The target is a YlxR domain-containing protein from Actinomycetes. The site combines a loop-and-helix surface of mixed nonpolar and acidic residues with a stretch nearer the C-terminus.

Target sequence, possibly one domain of the protein: MVQRRGSDLTHIGPVRTCIGCRARTLPSELLRVVVVDGAVVPDTRRRLPGRGAWLHPDPDCLRNAEKRRAFPRAFRVQGPLDVERVRGHLEQCGQEVMGSPRDQQEARKQVDPS

Starting nanobody: QVQLVESGGGLVQAGGSLRLSCAASGFSHGFPPMAWFRRAPGKEREFVAAIGWFGGSTFYTDSVKGRFTISRDHAKNTVSLQMNSLRPEDTAVYYCAANFYDYGTGKRQTYWGQGTRVTVSA

All structures and outcomes here come from computation, not laboratory measurement. Numbering is sequential along each chain and follows no antibody scheme. Each step mutates the incumbent, the best binder so far.

The first step is W53->R in CDR2. The tryptophan rests against target E29 and P57 and makes a backbone hydrogen bond to D58. Is arginine tolerated without loss of affinity?

Prediction: No, modelled affinity falls. The variant has no reliable pose, so its contacts are unknown. Nearby acids apparently cannot compensate for losing the broad ring.

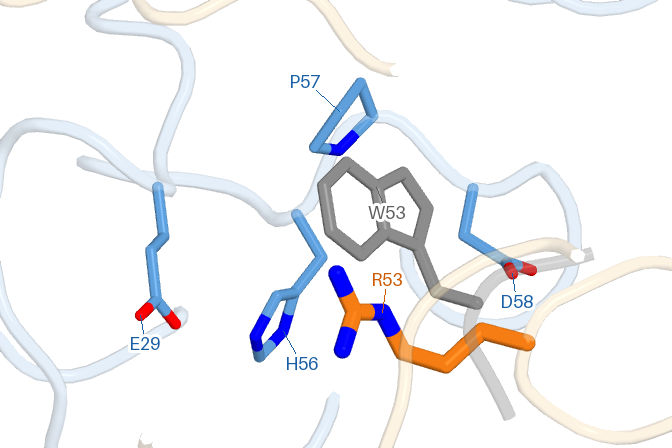
W53->R near target E29, P57 and D58, with the old side chain gray, the new one orange and target residues blue. The close-ups each come from a single predicted structure, whose polar contacts are dashed; the text counts only contacts that most of the models share.

Y103->F removes a hydroxyl in CDR3. This tyrosine contacts target S28, L30, L31, T44 and P57, pairs backbones with S28 and hydrogen-bonds to H89. What's the effect?

Prediction: Negative. No convincing pose emerges. Since phenylalanine keeps the ring, the hydroxyl's bond to target H89 probably matters.

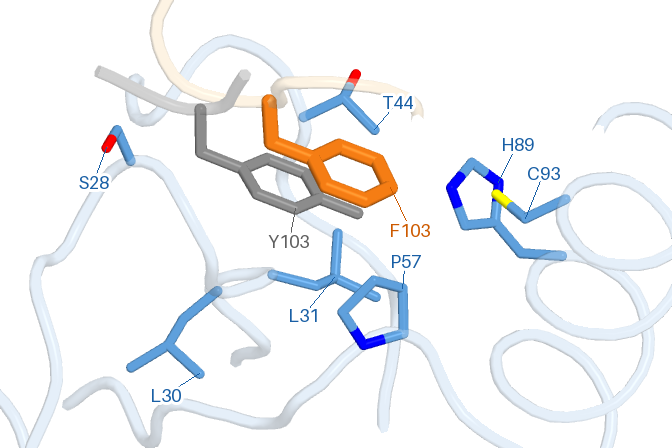
Y103->F among target L30, L31, T44 and H89.

Y101->F makes the same swap at a CDR3 residue that only grazes target S28. Is it a gain, a loss or neutral?

Prediction: Neutral, and the incumbent stays. F101 still grazes target S28, while the pose shifts and binder F37 meets target G99. This hydroxyl seems dispensable.

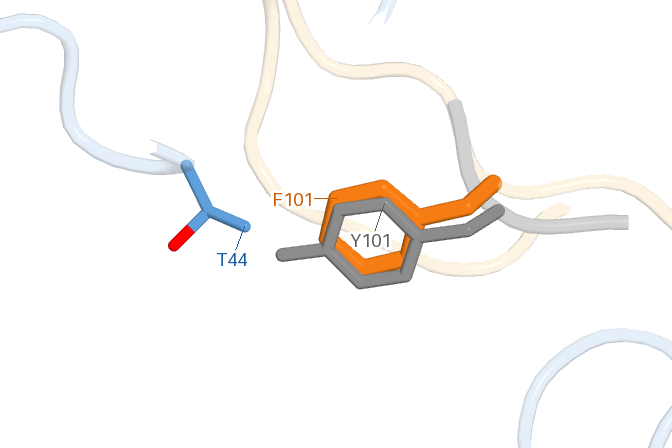
Y101->F with target T44.

H29->Y changes a CDR1 histidine lying against target T25, L26 and E29, while Y103->T replaces the tyrosine bonded to target H89. How does the pair compare with the incumbent?

Prediction: It probably underperforms, and its placement is uncertain. Losing the tyrosine could suffice, but the two effects cannot be separated.

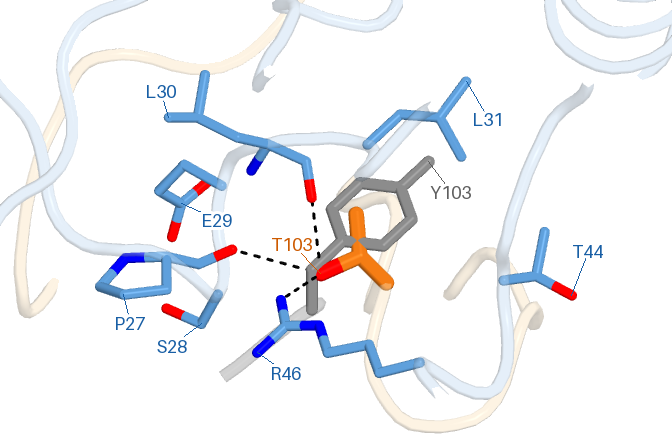
Y103->T near target S28, L30, L31 and T44.

G104->W puts a large ring on a CDR3 glycine that skims target S28 and R46. Does it hurt or help?

Prediction: It hurts. The model finds no dependable pose. Perhaps this part of the loop needs glycine's small size or flexibility.

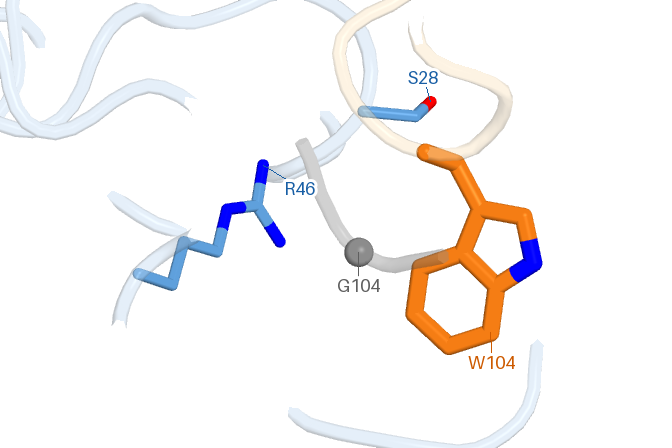
G104->W beside target S28 and R46.

Y101->R and Y103->N replace two CDR3 tyrosines, the first brushing target S28, the second nestled against L30, L31 and P57. Would they help or hurt the interaction?

Prediction: Hurt. The binding geometry is unresolved. Asparagine probably cannot cover the nonpolar patch, though the arginine may also contribute.

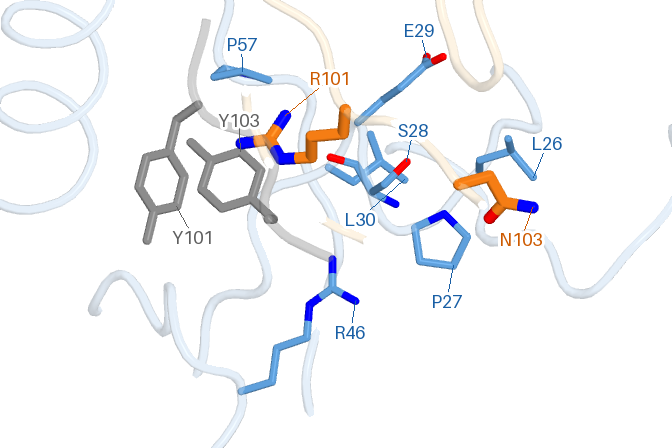
Y103->N and Y101->R laid onto the incumbent's pose, near target S28, L30 and P57.

F59->R replaces a CDR2 ring resting on target M98, and R108->G removes a CDR3 side chain salt-bridged to target E96. Is affinity preserved?

Prediction: No, it is expected to drop, and no clear pose remains. Either the lost nonpolar contact or the lost charge pair could be responsible.

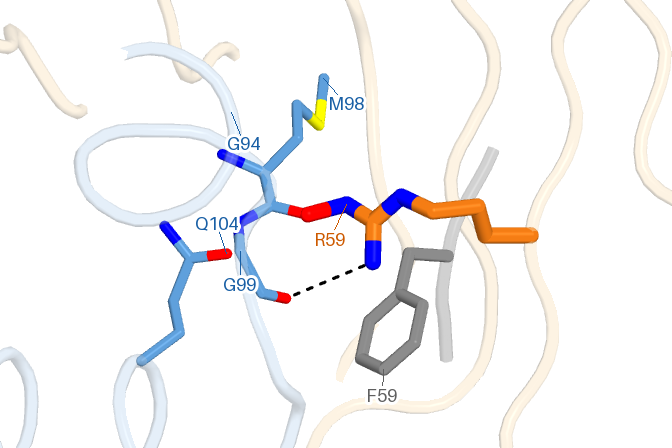
F59->R near target M98 and G99.

A35->M lengthens a CDR1 residue that scarcely reaches target V97. What does this do to binding?

Prediction: Negative. The binder cannot be placed reliably. Crowding is possible, but the contacts offer no clear explanation.

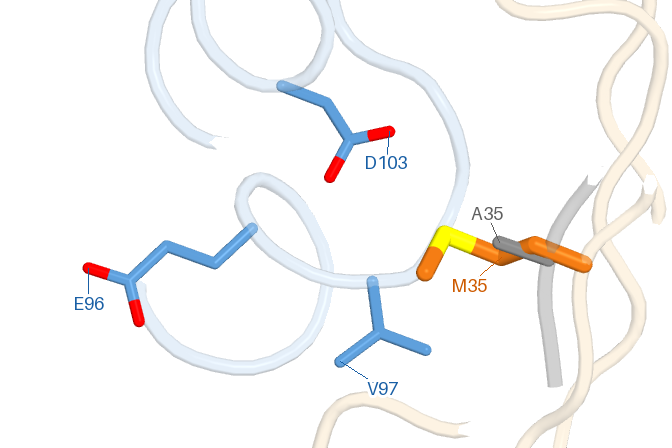
A35->M near target E96 and V97.

S57->I alters a CDR2 serine at the fringe of target D58, P59 and D60. Gain, loss or neutral?

Prediction: Loss, with no trustworthy pose. A branched hydrocarbon may suit this acidic loop less than a small hydrogen-bond donor does.

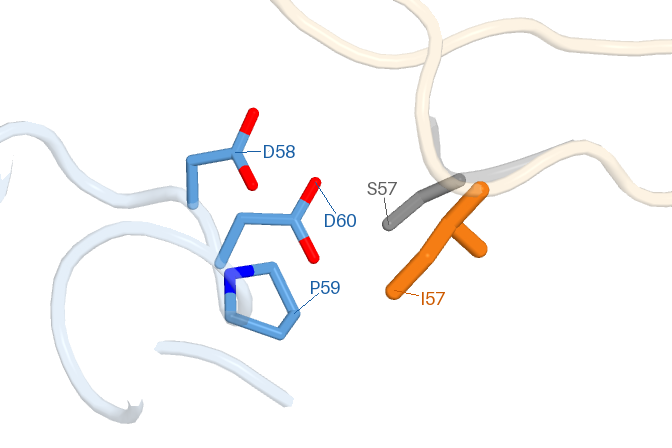
S57->I laid onto the incumbent's pose, beside target D58, P59 and D60.

F54->L exchanges a CDR2 ring that touches target C21 and H56 for a smaller nonpolar group. How does it fare against the incumbent?

Prediction: It probably outperforms it, and becomes the new incumbent. L54 contacts target C21 and C61 and makes a backbone hydrogen bond to D58. In the shifted pose, binder G30 and Y103 also engage target E29. Leucine may fit better beside the cysteines, letting the loop settle.

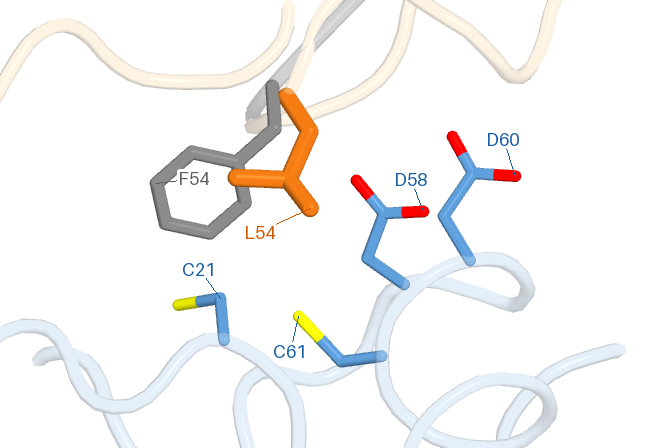
F54->L near target C21, D58 and C61, with the old binder laid onto the new pose.

S57->I now comes with D102->L. In this incumbent the serine hydrogen-bonds to target D60 through backbone and side chain, while the CDR3 aspartate hardly meets target S28. Does the pair hurt or help?

Prediction: It hurts greatly, leaving no credible pose. Isoleucine cannot make serine's side-chain bond, although the aspartate's removal may share the blame.

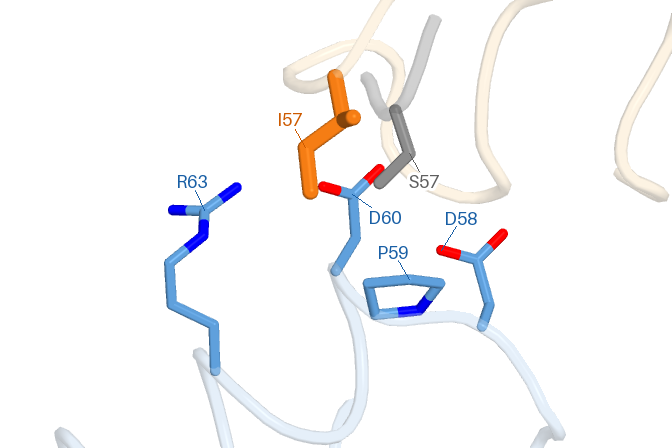
S57->I near target D58, D60 and R63.

H29->S shortens the residue against target T25 and L26, and L54->G strips away the side chain against target C21 and C61. Would that help or hurt?

Prediction: Hurt, badly. The pose is undetermined. Both mutations remove packing surface, a likely cause, but neither is isolated here.

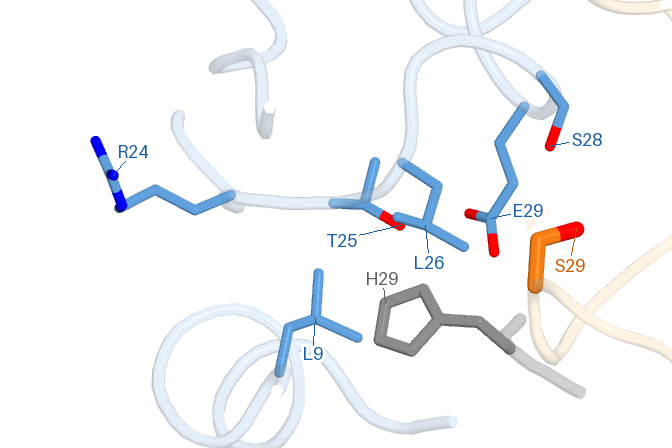
H29->S near target T25, L26 and E29.

L54->E puts a charge where leucine meets target C21 and C61. Is it tolerated without loss of affinity?

Prediction: No, computed affinity falls sharply, and no firm pose appears. Glutamate plausibly suffers both from the nonpolar surroundings and from repulsion by target D58 and D60.

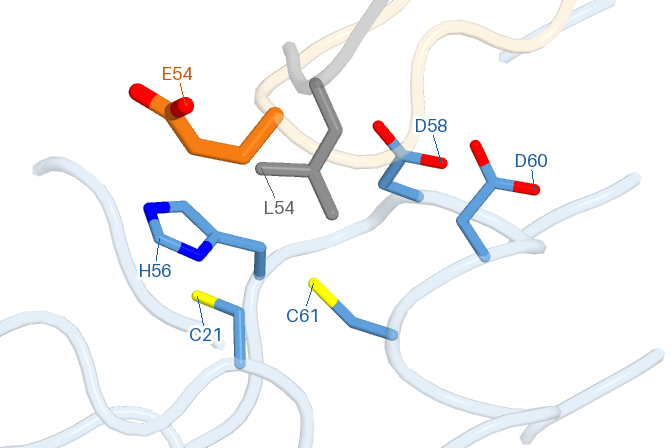
L54->E laid onto the incumbent's pose, near target C21, D58, D60 and C61.

G104->Y adds a ring to the glycine that lightly touches target S28 and R46. What's the effect?

Prediction: Negative. Tyrosine does press against target P27, S28 and R46, but the pose shifts and binder G30 loses its backbone bond to target E29. As with tryptophan, bulk here seems to disturb the fit, so new contacts need not mean a better design.

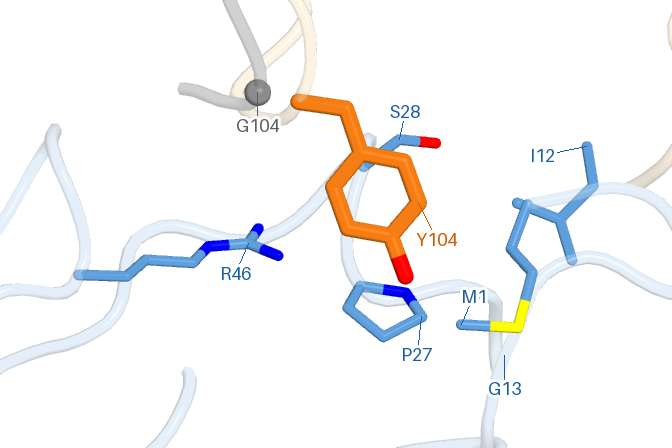
G104->Y beside target P27, S28 and R46.

W53->N shrinks the tryptophan that now lies across target E29, H56, P57 and D58. Which label fits: gain, loss or neutral?

Prediction: Loss, and a large one. In a shifted pose, asparagine keeps target H56 and D58, including the backbone bond to D58, but loses E29 and P57. Together with the arginine result, this suggests that the broad aromatic surface matters.

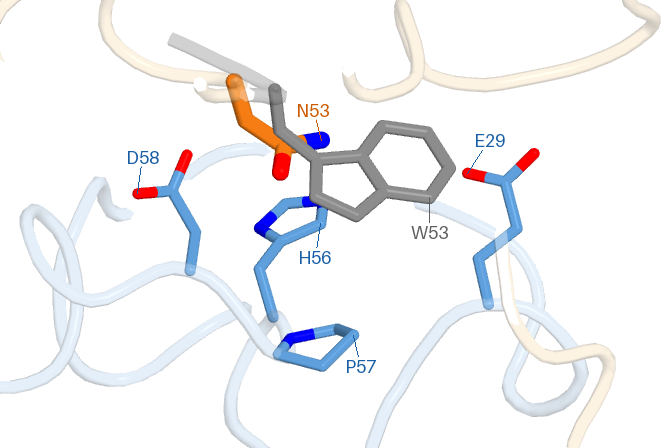
W53->N among target E29, H56, P57 and D58.

H29->N swaps the ring against target T25 and L26 for an amide. How does it compare with the incumbent?

Prediction: It probably falls short. Asparagine contacts target L26 and E29 but not T25, and as the pose moves, binder Y103 loses target E29. Histidine's shape may span this edge better.

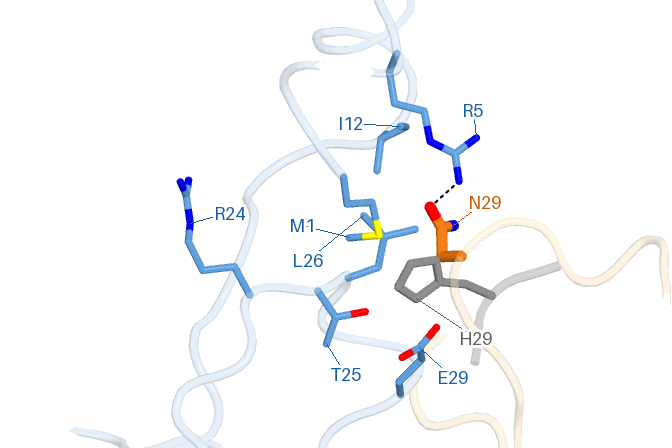
H29->N near target T25, L26 and E29.

G56->Y changes a CDR2 glycine with a backbone bond to target D60, and Q109->Y changes a CDR3 residue with no consistent contact. Do they hurt or help?

Prediction: They help, and both join the incumbent. Y56 keeps the backbone bond and lies against target D60 and R63, while Y109 reaches target Q110. As the pose shifts, binder W53 trades target E29 and P57 for C21, C61 and a backbone bond to D60, and binder G30 loses its bond to target E29. Added ring surface may explain the gain, but neither tyrosine can be credited alone.

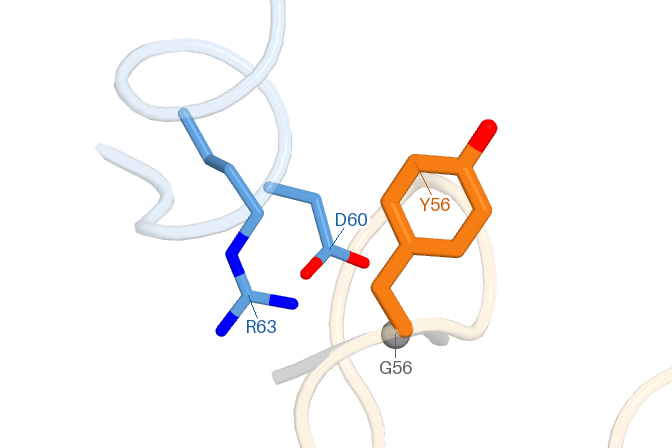
G56->Y beside target D60 and R63.

D102->T removes a CDR3 charge in only glancing contact with target S28. Would it help or hurt the interaction?

Prediction: Hurt, severely. Threonine is equally peripheral, but the pose shifts and binder Y103 loses target E29. The contacts hardly explain so large a drop; perhaps aspartate supports the loop's shape.

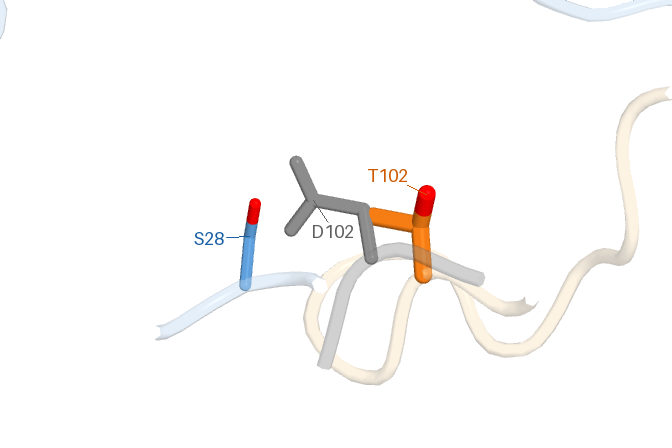
D102->T beside target S28.

The best design carries F54->L, G56->Y and Q109->Y. It is predicted to bind far better than the start, with moderate confidence in the modelled interface.

Final sequence: QVQLVESGGGLVQAGGSLRLSCAASGFSHGFPPMAWFRRAPGKEREFVAAIGWLGYSTFYTDSVKGRFTISRDHAKNTVSLQMNSLRPEDTAVYYCAANFYDYGTGKRYTYWGQGTRVTVSA

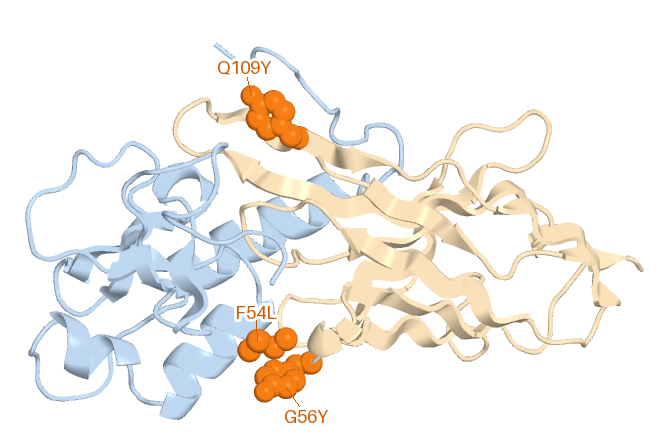
The final complex, with the target pale blue, the binder pale orange and side chains that differ from the start as orange spheres.

The predictions favor a binder that holds this target through both CDR2 and CDR3. In CDR2, that means a broad aromatic W53 and a compact nonpolar L54 by target C21, followed by backbone bonds to target D60 and a small polar S57. In CDR3, Y103 appears to need its hydroxyl for target H89, while its ring covers target L30, L31 and P57. Histidine is preferred at binder position 29, and tyrosines at 56 and 109 are favored as a pair. Binder F59 on target M98 and binder R108 against target E96 look worth keeping, though they are tested only together.

The predictions disfavor arginine or asparagine at binder position 53, an acid at 54, isoleucine at 57, and extra bulk at 35 or 104. They also argue for leaving binder D102 alone, however little of the target it touches.